User: The target is an aspartyl protease from Caulobacter: MRSRVSFLIAFAALPWATLGVAHAGETRCWFENGAVIAPAAIGDMAGDYVVDLSAPRTLLHNTKAQMAGITTEAVTLPVQIAGLKASAVTVTIADLDDRGAGFVTPIAGVIGMDVLAGHSIEIDFSACQVRIDQPWRARRQVVLPVEVIDGLPTIAAAVSDGPTARSGAFAIDTASRAMARLSTREGRVAGKLDVNARHKAPARLRALSIAGVLAENVPATLAEDLPEGVSGTLGTALWARHRLRLSADARTLSIAP

The starting binder is a nanobody, numbered sequentially like the target: EVQLVESGGGLVQAGGSLRLFCAASGFTVSSYIMAWLRQAPGKRREWVALIRKDGSTKYADSVKDRFTISRDNAKNTVSLQMNSLKPEDTAIYFCARQGEYRFDLWGQGTQVTVSS

Co-folded model of the target and the binder:
């Protein structure tokens, strides 16, 4: 975004060294169709990327890869986002047209936990800002323990379809509108909650509980391709109006107004 | 029980044609992006063609206008028609299913050898 300087040209000769804090560790994002979208680059392919804490791998859209002459199913390239530089990431080439179909913004790829692990990451869902390795300040917060399963940060939650209730590990989904997505791979949640649900049909959970806070009559959809041990995802409908912080050691998730 | 099985590979002369088939079990092919990939000796595996849930298709530049991917929902199969074959098309061809974050299901591959 360009800024206009109308009247202070003579006073604006700041040293070449920037203020640091303005350029290091943060970027603006925007919310589109339940996804956090931010500027980033895979190799020389600068563009708009989904930031997804429930994605185990970073993806490059097939269309971008083809235009760059990349024909393989994966490629090792540097990745840059919000001042973070990851020098050698094995990026998977995937067709994202279906994922991007609800977006006005052309999506170049997905930045996943293979890039973000080892760093603190904040997402402010109200103002939409992504901050990496920056100080965290919250007047009030809930701090939840995180368990990392197959590279994904998860939090404990309980779901119920009425007669059956189960606790499980749920990944933090910053890329979909759904409040909950239940793993078809894990029989602990999906197999007991609605045996007649087709994979694409939404189901209704009677209850969802996170840290003793109960939500009732929660719409849920299905998730395929989650690691073993991950019961589902908790999506942006839960995170709206909040600020999230995953700690650099991936031991805590902080949630603040 | 979820699996992909390729068939139809073999030896063919340059300029010839061959049709590969991929039979899926344990899931419905029309619910996923399905792809063909290939691996030539000493090279990394590369994508060849894909068919999306809505039936639209995409091809690598090296095979465009020569290869056609298609899907038979009644038989739950994906196929690859390969025309005007070149020695450069010699590879093991894999059928794969695209999950949210990777190709999460692969067949064992079928060999295609194009002799000059």
């Amino acid at each position: 975004m360009r800024s206009r300087v109308s009247f202070l040209i003579a006073f604006a000769a700041l040293p070449w060294a920037t203020l640091g804090v303005a350029h290091a560790g943060e970027t603006r994002c925007w919310f589109e169709n339940g996804a956090v979208i931010a500027p980033a680059a895979i190799g020389d392919m600068a563009g708009d990327y989904v930031v997804d804490l429930s994605a185990p791998r970073t993806l490059l859209h097939n269309t971008k890869a083809q235009m760059a002459g990349i024909t393989t199913e994966a490629v090792t390239l540097p990745v840059q986002i919000a001042g973070l530089k990851a020098s050698a990431v094995t990026v998977t080439i995937a067709d994202l047209d279906d994922r991007g179909a609800g977006f006005v913004t052309p999506i170049a790829g997905v930045i996943g936990m293979d890039v973000l692990a080892g760093h603190s990451i904040e997402i402010d869902f109200s103002a939409c800002q992504v901050r990496i390795d920056q100080p965290w300040r919250a007047r009030r917060q809930v701090v939840l323990p995180v368990e990392v399963i197959d590279g994904l940060p998860t939090i404990a939650a309980a779901v119920s379809d009425g007669p059956t209730a189960r606790s499980g590990a749920f990944a933090i989904d910053t890329a979909s509108r759904a409040m909950a997505r239940l793993s078809t791979r894990e029989g602990r949640v999906a197999g007991k909650l609605d045996v007649n649900a087709r994979h694409k049909a939404p189901a209704r959970l009677r209850a969802l509980s996170i840290a003793g806070v109960l939500a009732e009559n929660v719409p849920a959809t299905l998730a395929e391709d989650l690691p073993e041990g991950v019961s589902g995802t908790l999506g942006t409908a839960l995170w709206a109006r909040h600020r999230l912080r995953l700690s650099a050691d991936a031991r805590t998730l902080s949630i603040a107004p | 029980e979820v699996q992909l099985v390729e068939s139809g590979g073999g030896l063919v002369q340059a300029g010839g044609s061959l049709r590969l088939f991929c039979a899926a079990s344990g899931f419905t092919v029309s619910s996923y992006i399905m792809a063909w990939l290939r691996q030539a000796p000493g090279k990394r595996r590369e994508w060849v063609a894909l068919i999306r849930k809505d039936g639209s298709t995409k091809y690598a530049d090296s095979v465009k206008d020569r290869f056609t991917i298609s899907r038979d929902n009644a038989k739950n199969t994906v196929s690859l028609q390969m025309n005007s074959l070149k020695p450069e098309d010699t590879a093991i061809y894999f059928c794969a299913r695209q999950g949210e974050y990777r190709f999460d299901l692969w067949g064992q591959g079928t060999q295609v050898t194009v002799s000059s």

Expert: Every structure and every shift in binding described here is predicted rather than measured.

User: Say whether Y101I, in the binder's CDR3, raises binding.

Expert: It doesn't; predicted binding falls sharply. Y101 hydrogen-bonds to target D52, rests against A55 and P56, and bonds to D225 through its backbone. Isoleucine has neither ring nor hydroxyl, which may be why this design finds no reliable placement.

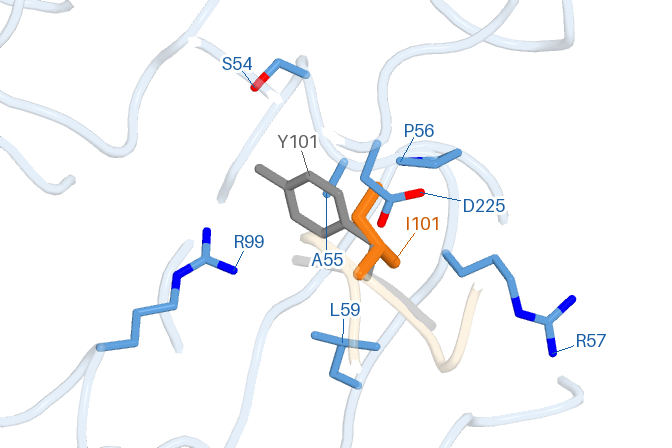
Y101I overlaid on the baseline pose near target A55 and P56, with the old side chain gray, the new one orange and target residues blue. Here and below, any dashes link polar atoms that lie close in one sampled model; some don't hold up in repeat predictions, and the text doesn't count them.

User: After K53L, K58I, Y59L and Y101H, does the binder attach better?

Expert: No, it is predicted to attach far less well. In the baseline's CDR2, K53 grazes target D98 and K200, K58 contacts N62 and T63, and Y59's backbone bonds to Q66. All three become aliphatic while CDR3 loses its tyrosine. No dependable complex emerges, so the cause stays open.

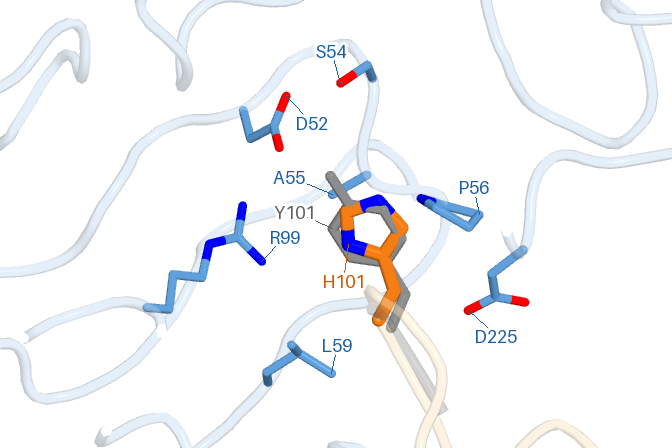
Y101H on the baseline pose, beside target D52, A55 and P56.

User: Would the E100Q, Y101R, R102Q design bind more weakly than the baseline, or more strongly?

Expert: Much more weakly, the prediction says. Binder E100 forms a salt bridge with target R181, and binder R102 another with target D225. Neutral glutamines can keep neither, a plausible cost, but the new placement is too uncertain to check.

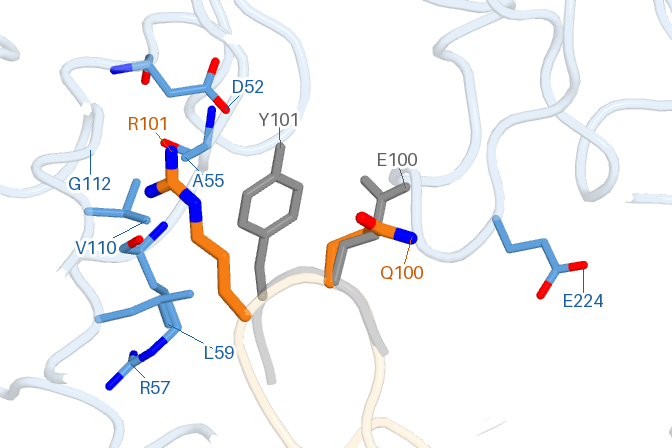
Y101R and E100Q on the baseline pose, with target D52, R57 and E224.

User: Say whether combining I33V, Y101R, R102Q and D104N raises binding.

Expert: It does in the prediction, and this becomes the baseline. R101 pairs with target D52, hydrogen-bonds to S54 and lies against A55 and L59, despite the target's positive R99 nearby. N104 replaces a like-charge encounter with target D225 by a hydrogen bond. Q102 gives up the D225 salt bridge but escapes repulsion from target R185. In CDR1, V33 only brushes target D95, where isoleucine packed, while binder K53 gains a salt bridge to target D98. Better charge matching may explain the gain, though no change is isolated.

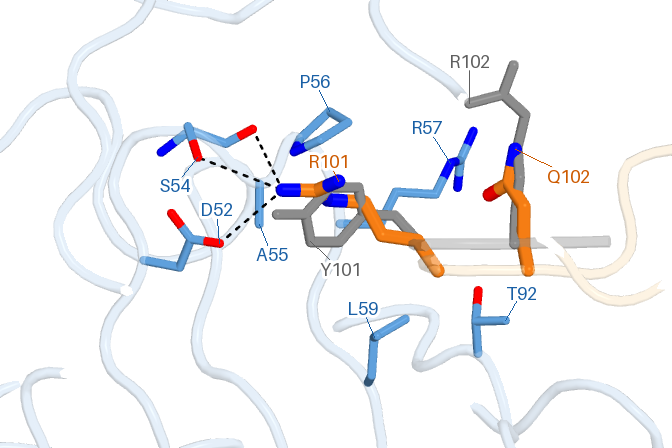
Y101R and R102Q among target D52, S54, R57 and T92.

User: Could you say whether it attaches better after Y32M, G99S, E100D and R101L?

Expert: No, modelled attachment is far poorer, with no trustworthy pose. Methionine cannot copy Y32's hydrogen bond to target E224, and leucine cannot pair with target D52. Aspartate shortens the reach toward target R181, while serine adds bulk near E224 and D225. Any of these could contribute.

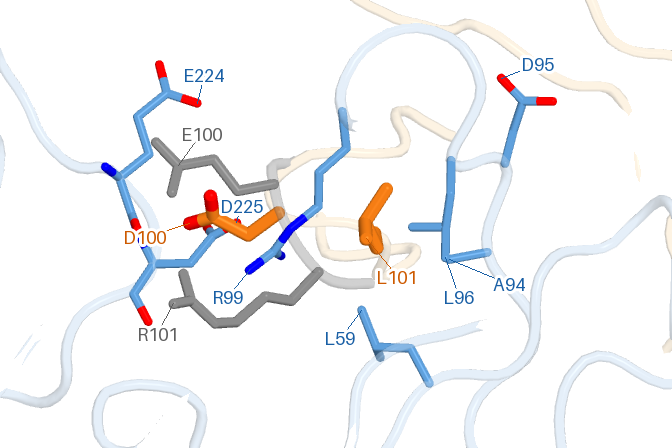
R101L and E100D on the baseline pose, near target R99, E224 and D225.

User: Would Y59M, R101S and F103N make binding weaker or stronger?

Expert: Far weaker, by prediction, and the binding geometry is unresolved. Y59 bonds to target Q66 through its backbone, and F103 hardly reaches target E73. Losing R101's salt bridge seems a likelier cost, although the two aromatic rings might support the nanobody's own shape.

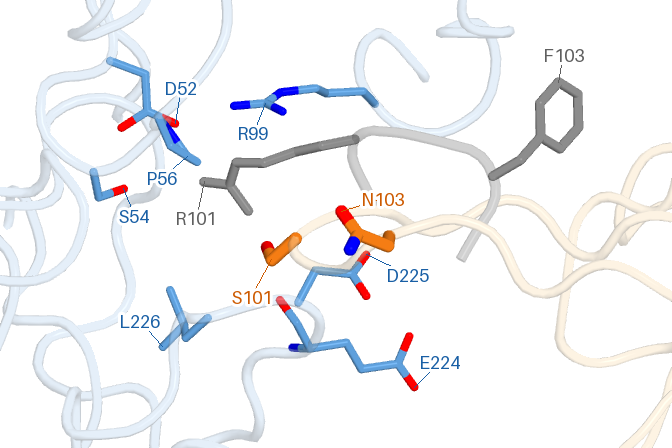
R101S and F103N on the baseline pose, with target D52, S54 and D225.

User: Say whether L50V, R52F and R101Y together raise binding.

Expert: They don't; computed binding drops steeply, leaving no convincing pose. In CDR2, L50 leans on target D95, and R52 forms salt bridges with target D95 and D97. Valine is shorter and phenylalanine uncharged. Since the starting binder docks with Y101, the CDR2 changes are the stronger suspects.

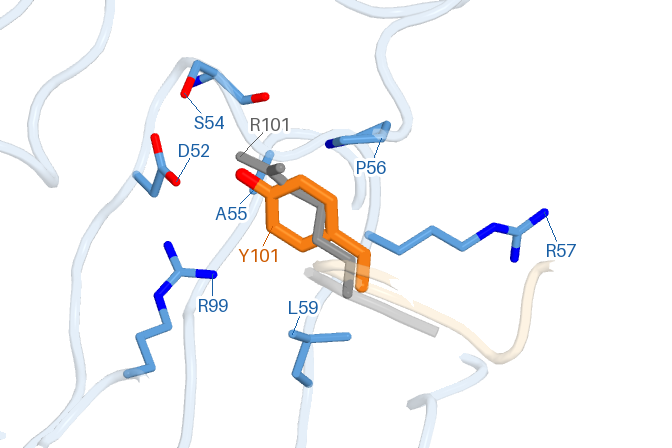
R101Y on the baseline pose, beside target D52, A55 and P56.

User: With R52Y alone, does the binder attach better?

Expert: No, it is expected to attach far less well, and it cannot be placed reliably. Tyrosine offers bulk and a hydroxyl but no positive charge for target D95 and D97. This single change suggests that the arginine's salt bridges anchor the interface.

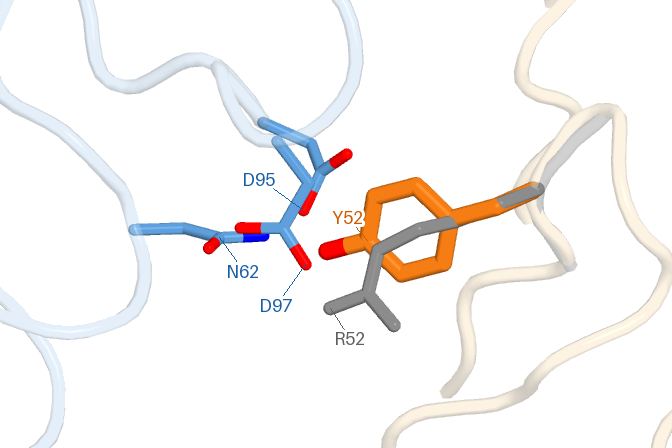
R52Y on the baseline pose, with target N62, D95 and D97.

User: Would the E100W, R101H, N104K design be a weaker or stronger binder?

Expert: A much weaker one, as modelled. W100 lies against target R99 and R181 but loses the salt bridge to R181. H101 contacts target S54, A55 and P56 without pairing with D52. K104 scarcely meets target D225, so an opposite charge does not automatically replace a well-placed hydrogen bond. The new packing apparently cannot repay these polar losses.

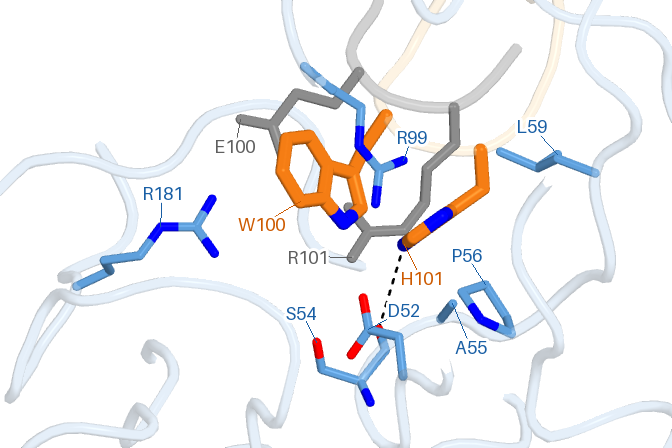
R101H and E100W among target S54, P56, R99 and R181.

User: Say whether S31L, R101Y and N104S raise binding.

Expert: They do in the prediction, and all three enter the baseline. In CDR1, L31 reaches target K200, where serine had no steady partner. Y101 trades arginine's salt bridge with target D52 for a hydrogen bond and covers A55 and P56, without bringing positive charge near R99. S104 loses the hydrogen bond to target D225, so the net gain may conceal a cost.

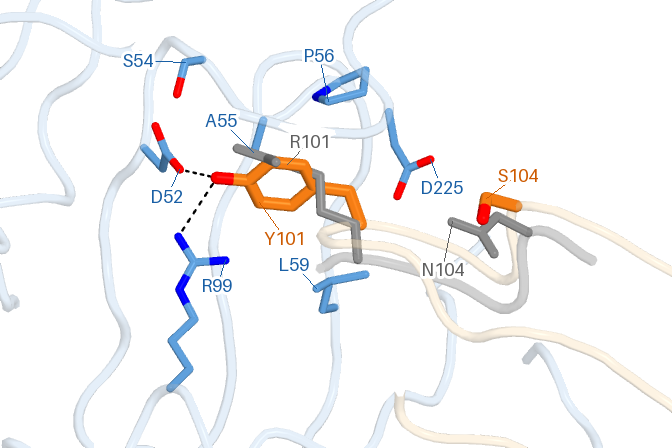
R101Y and N104S with target D52, P56 and D225.

User: Could you say whether S104N makes it attach better than before?

Expert: Yes, predicted attachment improves, and N104 is carried forward. Serine only skims target D225, whereas the longer asparagine presses against it and hydrogen-bonds to it. Binder L31 loses its packing on target K200, suggesting that contact is dispensable.

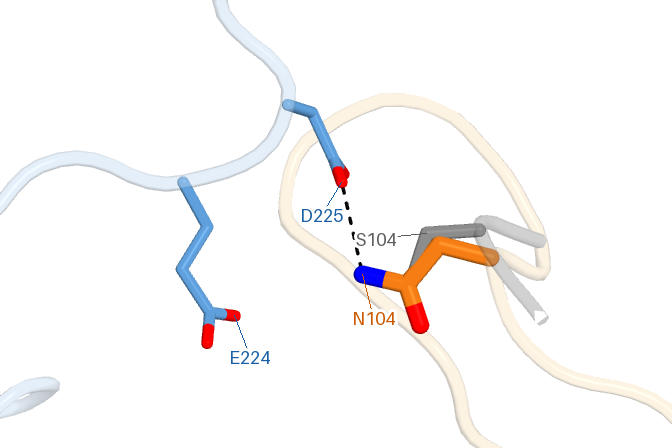
S104N beside target E224 and D225.

User: Would L31S, K53R and E100R weaken binding or strengthen it?

Expert: Weaken it, according to the prediction. S31 gives up a faint contact with target N196, and R53 keeps the salt bridge to target D98. R100 finds new partners in target D52 and D173 but crowds the positive R99 and R181, while binder N104 lets go of D225. Repulsion and that lost bond may outweigh the new salt bridges.

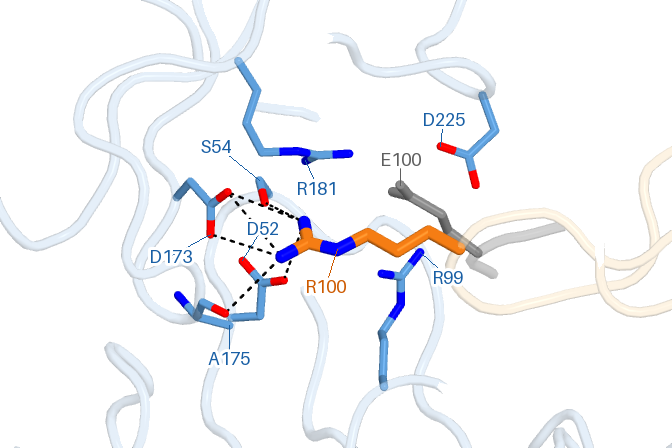
E100R among target D52, R99, D173 and R181.

User: Say whether Y101I raises binding on the current baseline.

Expert: It doesn't; it lowers computed binding. This time the binder still docks, with I101 against target P56, L59 and D225, but the D52 hydrogen bond and A55 contact disappear. Hydrophobic packing alone seems insufficient to replace tyrosine.

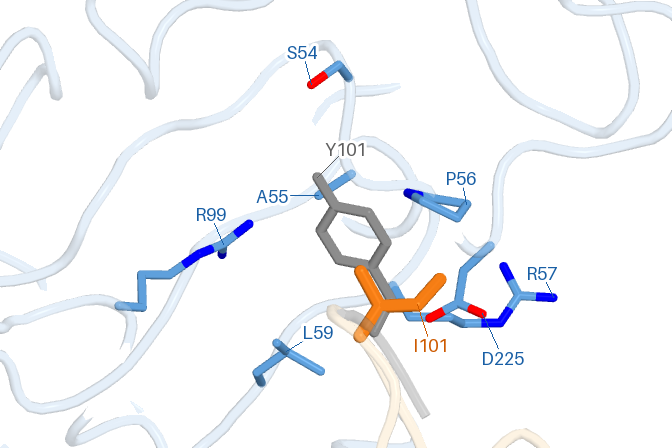
Y101I beside target P56, L59 and D225.

User: After L31I, K58T, E100V and Y101I, does it attach better?

Expert: No, predicted attachment is far worse, with no settled pose. L31 has little contact to lose, but K58 hydrogen-bonds to target N62 and T63, which threonine may be too short to reach. V100 cannot form a salt bridge with target R181, and I101 lacks the hydroxyl for target D52. These losses may add up.

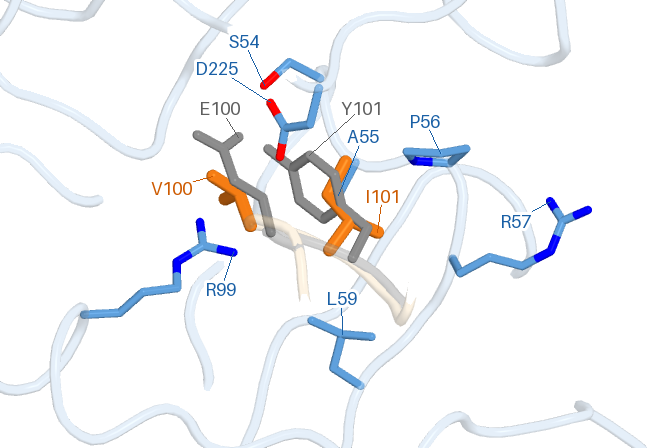
Y101I and E100V on the baseline pose, near target P56, R99 and D225.

User: Which design is best overall?

Expert: The one carrying S31L, I33V, R102Q and D104N, predicted to bind far better than the start: EVQLVESGGGLVQAGGSLRLFCAASGFTVSLYVMAWLRQAPGKRREWVALIRKDGSTKYADSVKDRFTISRDNAKNTVSLQMNSLKPEDTAIYFCARQGEYQFNLWGQGTQVTVSS

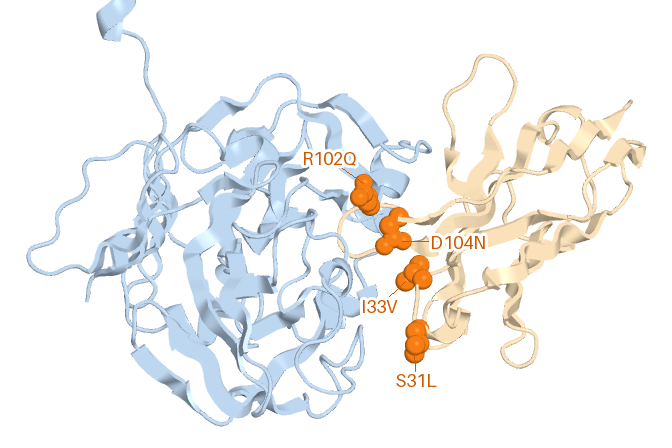
The whole final complex, target pale blue and binder pale orange, with side chains that differ from the start as orange spheres.

User: What does this target want from a binder?

Expert: The predictions favor charges matched patch by patch. In CDR2, they favor positive R52 against target D95 and D97, with K53 facing target D98 and K58 bonding to target N62 and T63. In CDR3, they favor acidic E100 for target R181 and neutral N104 for target D225. Position 101 suits a side chain that both packs near target A55 and bonds to D52, as tyrosine and arginine can. Single changes support R52, Y101 and N104; the other preferences are inferred from contacts and combined changes.

The modelled interface also keeps binder Y32 on target E224, binder L50 and Q98 on target D95, and framework residues 44 to 47 along target T71 to E73. The predictions argue against an aromatic replacement for binder R52, isoleucine at 101 and shortening N104 to serine, and more tentatively against removing or reversing E100's charge.